Editing a Minibinder Against an Oyster Fucolectin-7-like Protein

Target, fucolectin-7-like from Ostreidae (possibly a single domain): MISIYNPSYQHASNAVDDVTVCTDGLSTAHTKREFSPWIKIDLQDVFDVAEVLAYNRQDAFGLRLHDLLITVDGNHCGFFKGPAARGDRILFLCPSGSVGRYVKLMIQSAEGEEDILCVCELQVYVQLSEGSGWGIEKM

Starting binder, 63 residues: MDILLVVLDSSLYKSKNYPYIAFVLDKDGNLISTINGLKNKEEAIEIYKKFYDEPFELIEIKI

Structure prediction before any mutation:
């Protein structure tokens, strides 16, 4: 079971409840306003992370998603500059061998600025290859 | 010998507002990063330099 891990994160369960359409802040997981806000997704075990898919909120606050860094156990997966449009679906292709337990999403705030990280839904896909074939599984 | 910064306009990976995506490949062709949500190739270079100090070759693919 995937869980979100950030004590400052409001409605954290909303980011992993398989709801991909979020029309307001109550259906959207978000942090407090802070410098370089982040969330960390605990996959509950070590996996080879292939892809991360982020669904943006569909209301006027969708532009809050920008400069988004994705890491797997501290190793770089991908970066989204943005800002995002309402309802954007943002796909991150992690480097081969991105093995880890924790997927971290962080807005890299500009110096002296604070941000709010808002996520409608996060989906993590892991590699299921053992030499016989390639497979990706949604966590 | 250099890192390849491959920049393209791709509907598959784009934000609606900023359609450019860049792939960072090492000298052996391995993917080491994806950068999306870019407005042009110049922004891809800017973001590359934020994360990397290594020299690179820019490849722009027009689809």
């Amino acid at each position: 079971m995937i869980s979100i891990y950030n004590p400052s994160y409001q409605h954290a369960s909303n980011a992993v409840d398989d709801v991909t359409v979020c029309t307001d802040g109550l259906s959207t997981a978000h942090t407090k306003r802070e410098f370089s806000p982040w969330i960390k997704i605990d996959l509950q075990d070590v996996f080879d992370v292939a892809e991360v898919l982020a669904y943006n909120r569909q209301d006027a606050f969708g532009l809050r998603l920008h400069d988004l860094l994705i890491t797997v156990d501290g190793n770089h997966c991908g970066f989204f500059k943005g800002p995002a449009a309402r309802g954007d679906r943002i796909l991150f292709l992690c480097p081969s061998g991105s093995v880890g337990r924790y997927v971290k999403l962080m807005i890299q705030s500009a110096e002296g600025e604070e941000d709010i990280l808002c996520v409608c839904e996060l989906q993590v896909y892991v590699q299921l290859s053992e030499g016989s074939g390639w497979g990706i599984e949604k966590m | 010998m250099d890192i390849l910064l491959v920049v393209l306009d791709s509907s598959l990976y784009k934000s609606k507002n900023y359609p450019y995506i860049a792939f960072v490949l090492d000298k052996d062709g391995n993917l080491i990063s994806t950068i999306n949500g870019l407005k042009n190739k110049e922004e891809a270079i800017e973001i590359y330099k934020k994360f990397y100090d290594e020299p690179f070759e820019l490849i722009e693919i027009k689809i």

The site centers on the target strands carrying H76 to F80 and I90 to L93, along with the loop between them. The binder's third strand pairs with the backbone of target F79 and K81. Its first helix lies against target L69, H76, F79, K81 and Q108, while a loop spanning binder Y13 to Y18 reaches target F80, D88, L91 and their neighbors.

All structures and binding outcomes here are computed predictions, not measurements. Each round edits the parent sequence, meaning the best design so far, and is compared with it. Edits always refer to binder positions.

1. Q: What does N36I + I47T do to the starting binder?
A: The prediction is essentially unchanged, and the starting binder remains the parent sequence. In the third strand, I36 keeps the backbone pairing and trades a hydrogen bond to the target L91 backbone for nonpolar contact with target I90 and F92. In the helix, the smaller T47 holds target F79 but lets go of K81. The edits may offset each other, or each may matter little.

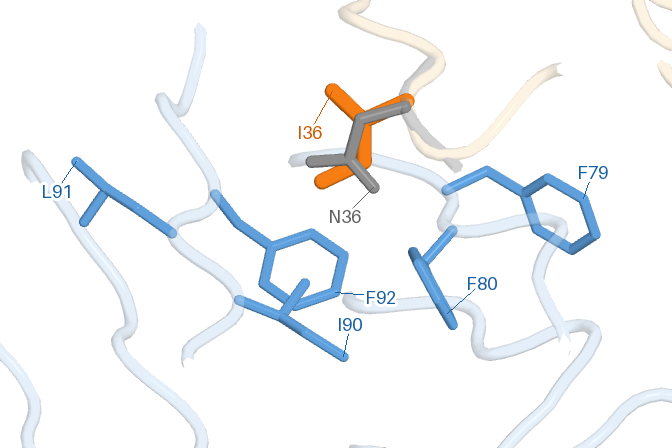
N36I beside target F79, F80 and I90 to F92, with the old side chain gray, the new one orange and target residues blue. Dashes in these pictures mark polar contacts in a single prediction; the discussion ignores those that don't recur across predictions.

2. Q: How does L31Y + N36F fare?
A: It comes out far behind in the prediction and is dropped. Binder L31, in a loop, only grazes target L93 to S96, while N36 sits in the strand pairing against target F80. The variant cannot be placed reliably on the target, so there are no new contacts to explain the loss.

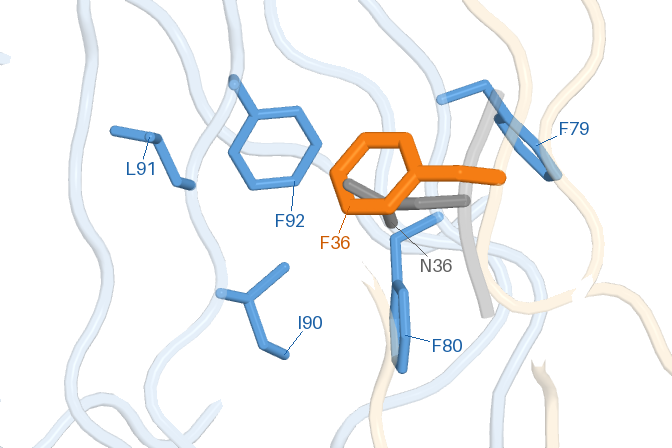
N36F with target F79, F80, I90, L91 and F92.

3. Q: What follows from G37D + L38W, just past the third strand?
A: A large predicted loss follows, and neither edit is kept. Binder G37 makes a backbone hydrogen bond with target G82, and binder L38 brushes target K81. The variant has no dependable placement. The loop may need glycine's flexibility, or it may lack room for tryptophan.

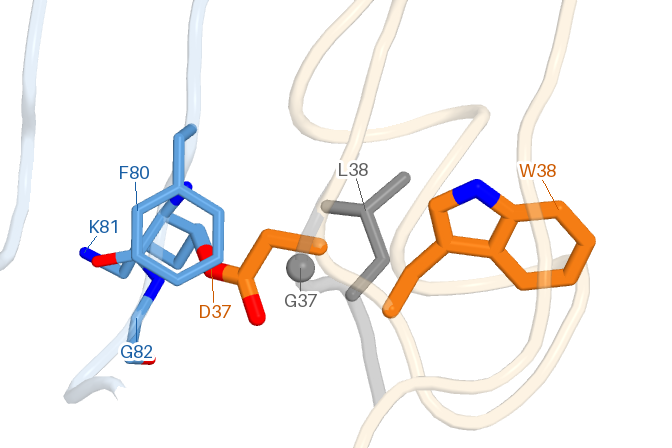
G37D + L38W near target F80, K81 and G82.

4. Q: What is the effect of Y18G + T34L?
A: The predicted effect is positive, and this becomes the parent sequence. In the third strand, L34 replaces threonine's hydrogen bond to the target L93 backbone with nonpolar contact against that residue, which binder L31 now also meets. G18 gives up tyrosine's contact with target G82 and P83, while binder N17 gains a hydrogen bond to the P83 backbone. Clustering leucines plausibly helps, though neither edit is tested alone.

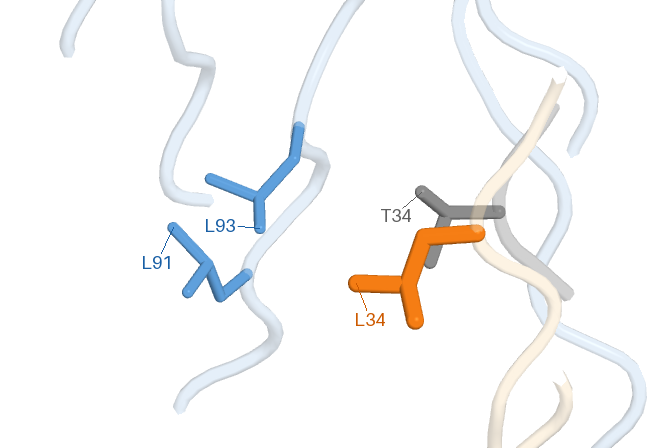
T34L next to target L91 and L93.

5. Q: How does the complex respond to E43Y + I47F in the helix?
A: The pair is predicted to destabilize it severely and is set aside. Binder E43 lies against target K81, an opposite charge, and binder I47 rests on target F79 and K81. No trustworthy arrangement emerges for the variant. Removing the charge or crowding the helix face with rings could each be responsible.

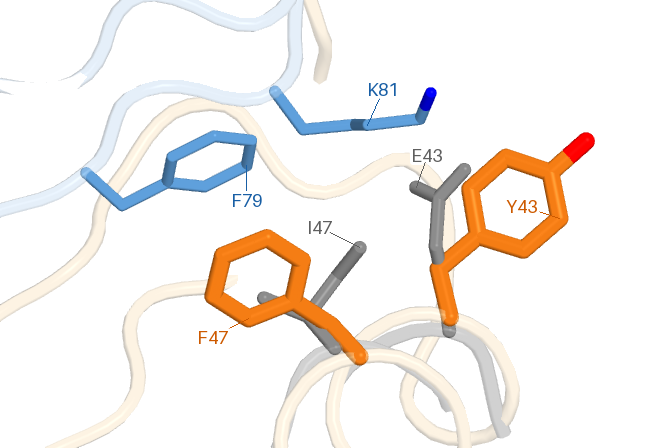
E43Y + I47F, overlaid on the earlier design's pose, with target F79 and K81.

6. Q: What happens with L31Y alone?
A: It comes out ahead in the prediction and is carried forward. Tyrosine keeps leucine's contact with target L93 and adds a hydrogen bond to its backbone, which seems to suit a spot offering both nonpolar surface and a free polar group. Elsewhere, binder N17 gains a bond to the target A84 backbone, while the bonds from binder S33 to target H76 and binder L34 to target F79 drop out. This points suspicion at N36F in round 2, although the parent sequence differs.

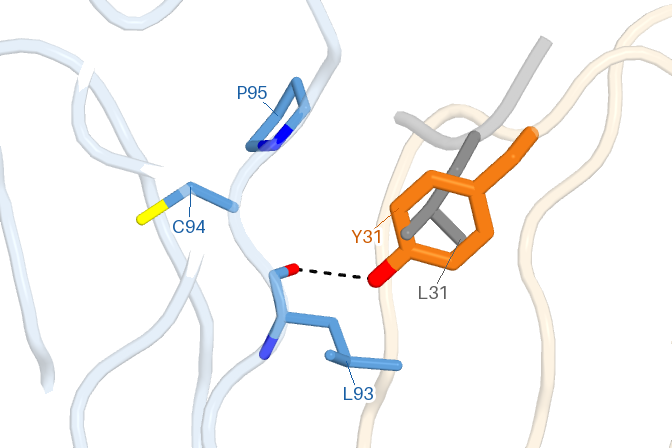
L31Y beside target L93, C94 and P95.

7. Q: Where does the loop edit S15P leave the design?
A: It scores below the parent sequence in the prediction and is not kept. Serine hydrogen-bonds to target D88, whereas proline has no hydroxyl and makes no lasting target contact. The bond from binder N17 to target A84 also disappears, suggesting that the rigid ring reshapes the loop.

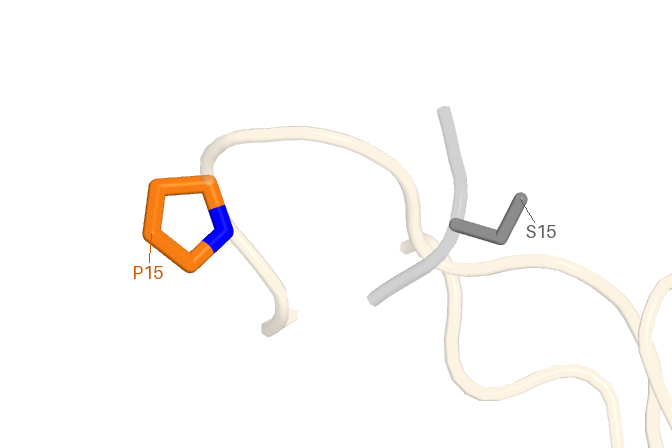
S15P, with the old binder overlaid on the new pose and no target residue near enough to draw.

8. Q: What does D2N + N36Q bring?
A: It brings a large predicted gain, and both edits enter the parent sequence. Position 2, in the first strand, has no stable target contact before or after. Q36 retains asparagine's interactions: backbone pairing with target F79 and K81, contact with F80 and a hydrogen bond to the L91 backbone. Binder L38 now meets target K81, and binder F51 regains target Q108, lost in round 6. The longer amide may bond with less strain, but such similar contacts do not fully explain the gain, and D2N may contribute.

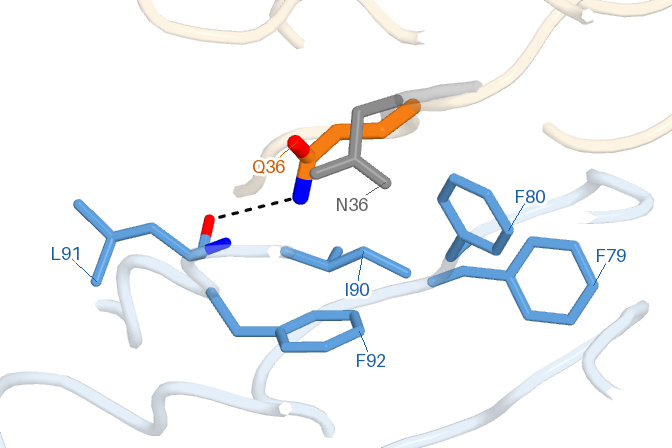
N36Q among target F79, F80, I90, L91 and F92.

9. Q: How does Y31I compare with the parent sequence?
A: It falls far behind in the prediction, so tyrosine stays. Y31 bonds to the target L93 backbone and by now rests against both L93 and P95. Isoleucine, shorter and without a hydroxyl, only skims target P95 and S96. Renewed contact between binder S33 and target H76 apparently cannot compensate.

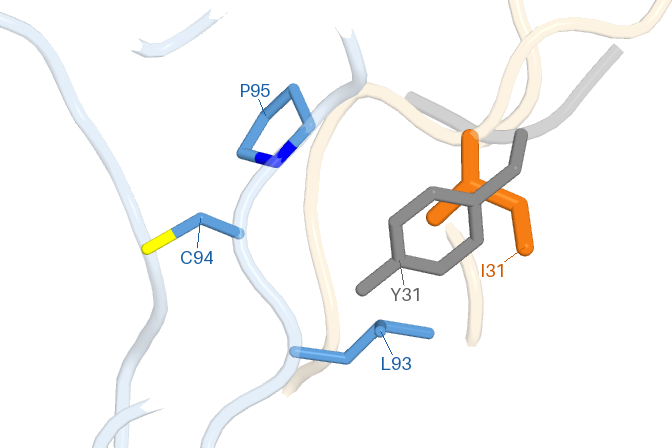
Y31I with target L93, C94 and P95.

10. Q: What comes of K39P + E43D?
A: The predicted effect is strongly negative, and the pair is discarded. In the helix, D43 keeps glutamate's charge but is shorter and hardly reaches target K81. Loop position 39 makes only glancing contact, with target G82 and P83 before and K81 after. Either the lost reach or a proline constraint just ahead of the helix could account for the result.

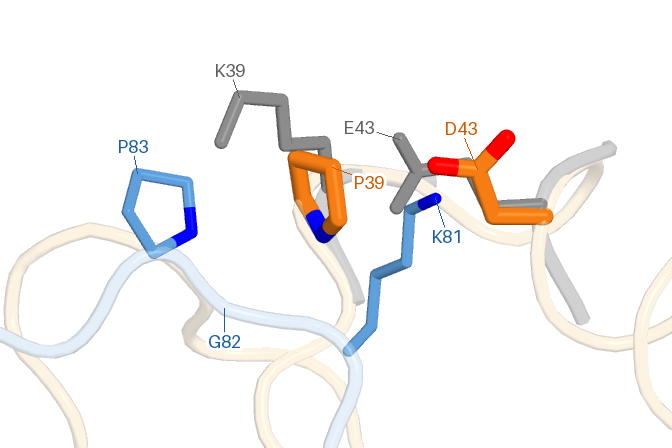
K39P + E43D near target K81, G82 and P83.

11. Q: How does Q36F + F51K turn out?
A: It scores far below the parent sequence in the prediction and goes no further. Q36F removes the amide that bonds to the target L91 backbone. F51K puts a charge where a helix ring nestles among target L69, H76, F79 and Q108. Both are plausible costs, but the variant's position is too uncertain to read contacts from.

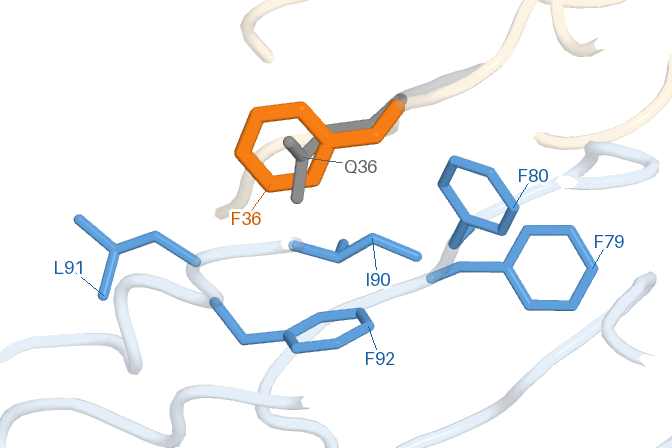
Q36F, superimposed on the earlier design's pose, with target F79, F80 and I90 to F92.

12. Q: What is the result of Y13H + L34N?
A: The result is a large predicted loss, leaving the parent sequence in place. Binder Y13 leans on target L91, whereas H13 shifts to target F80, D88 and I90 and bonds to D88. Binder S15 meanwhile loses contact with target F80. N34 keeps the backbone bond to target F79, present again in the parent sequence, and bonds to the L93 backbone as threonine does at the start. New hydrogen bonds may not repay the cost of taking polar groups out of water.

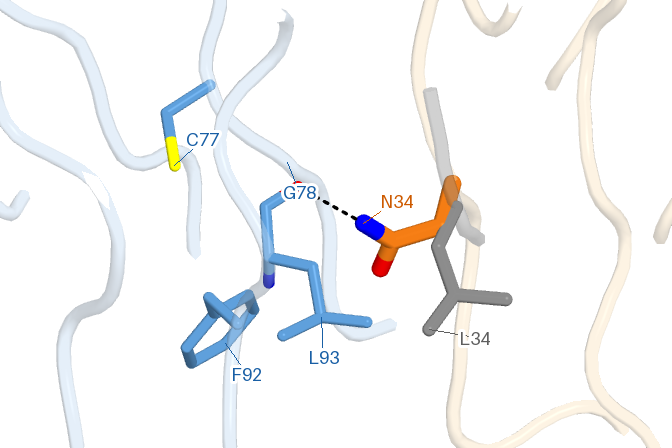
L34N beside target C77, G78, F92 and L93.

13. Q: What does S15A + F51L do?
A: It is predicted to destabilize the complex greatly and is dropped. A15 still touches target F80 but cannot make serine's bond to target D88. L51 retains only target H76, losing the ring's contacts with L69, F79 and Q108. Each edit removes an interaction, so the blame cannot be divided.

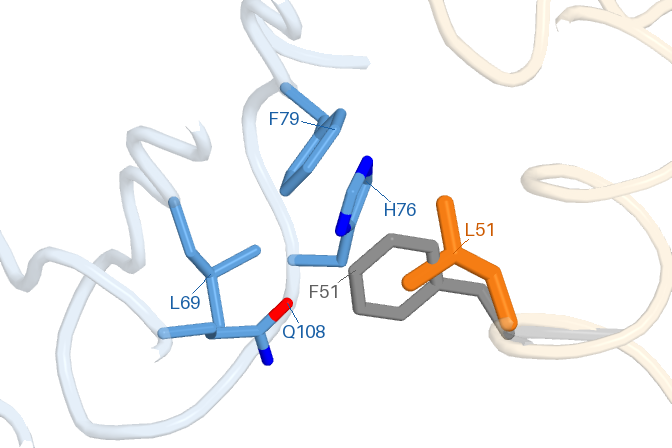
F51L with target L69, H76, F79 and Q108.

14. Q: How does Q36F + I47V perform?
A: It comes out far behind in the prediction, and neither edit is adopted. F36 keeps the backbone pairing and spreads across target F79, F80 and I90 to F92, but forfeits the hydrogen bond to L91. V47 touches target F79 as isoleucine does. Broader contact is no guarantee of a gain: the ring may cover a backbone group that now lacks a partner, though the smaller valine may also cost something.

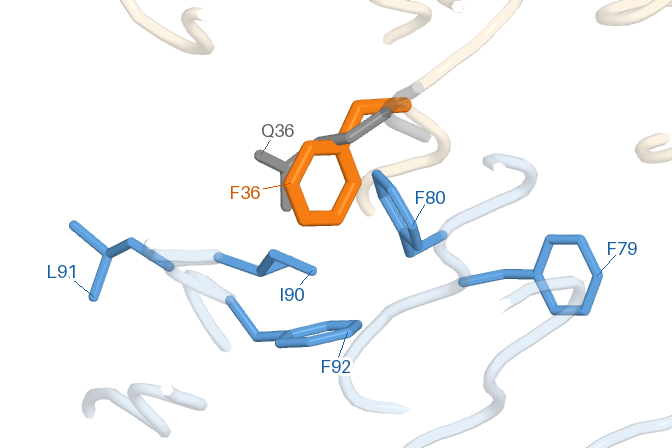
Q36F among target F79, F80, I90, L91 and F92.

15. Q: What about Q36K + F51L?
A: The predicted loss is large, and the parent sequence stands. Lysine replaces a neutral amide with a charge beside target F80, and leucine removes the ring that meets target L69 and F79. No reliable bound arrangement is found. F51L also features in the round 13 loss, but again it is not isolated.

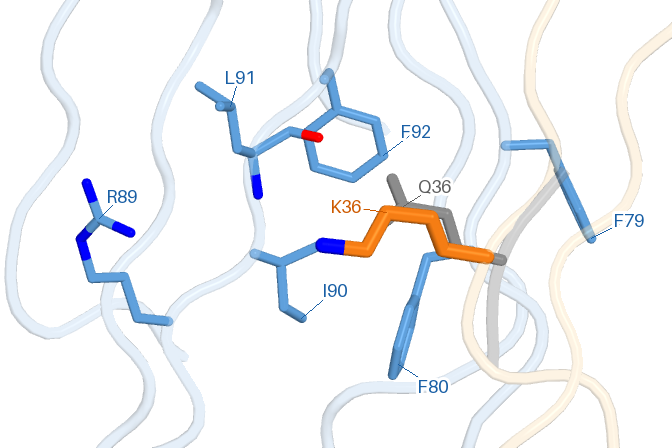
Q36K, overlaid on the earlier design's pose, with target F79, F80 and R89 to F92.

16. Q: Where does Y31V + E43R land?
A: It scores far below the parent sequence in the prediction and is rejected. The variant cannot be positioned with any certainty, so only the old contacts offer clues. Valine cannot supply tyrosine's hydrogen bond to target L93, echoing round 9, and arginine may repel target K81 where glutamate complements it.

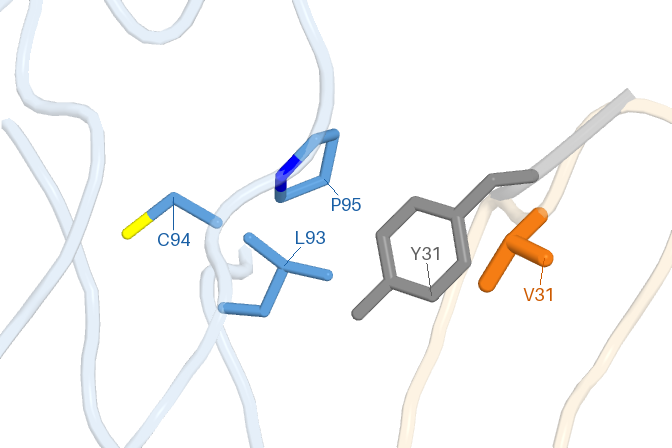
Y31V, superimposed on the earlier design's pose, with target L93, C94 and P95.

17. Q: What is the effect of L34F?
A: The predicted effect is strongly negative, so leucine stays. F34 gains contact with target L93 but loses the backbone hydrogen bond to target F79. The bulkier ring may push the paired strands apart. That bond also lapses during the gain in round 6, however, so its loss is an incomplete explanation.

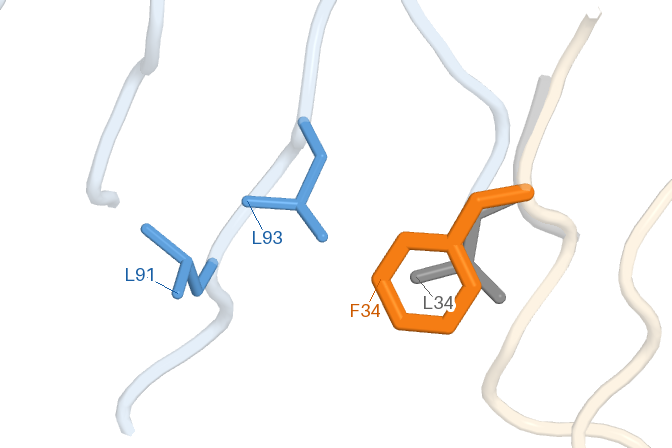
L34F next to target L91 and L93.

The best design overall comes from round 8. It carries D2N + Y18G + L31Y + T34L + N36Q and comes out far ahead of the starting binder in the prediction, with a confidently modelled interface.

Final binder: MNILLVVLDSSLYKSKNGPYIAFVLDKDGNYISLIQGLKNKEEAIEIYKKFYDEPFELIEIKI

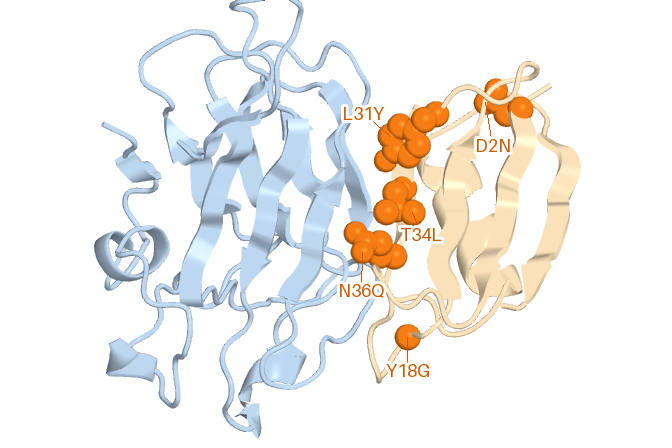
The whole final complex, with the target pale blue, the binder pale orange and side chains that differ from the start as orange spheres.

Against this target, the predictions favor a binder whose positions 34, 36 and 37 pair with the backbone of target F79, K81 and G82. Glutamine is the best-supported choice at 36, lying against target F80 and bonding to the L91 backbone, although it is never tested alone. Leucine is favored at 34. The clearest side-chain evidence is for tyrosine at 31, which both covers target L93 and bonds to its backbone.

Around that strand, the predictions favor keeping serine at 15 for target D88. With less certainty, because the evidence comes from paired edits, they favor tyrosine at 13 for target L91, glycine at 37, glutamate at 43 for target K81, isoleucine at 47 for target F79, and phenylalanine at 51 for the patch around target L69 and H76.

They disfavor proline at 15, a short branched side chain at 31 and phenylalanine at 34. Every variant with phenylalanine or lysine at 36, or with a replacement at 43 or 51, also shows a large predicted loss. Added bulk or extra contacts alone do not ensure a predicted gain at this site.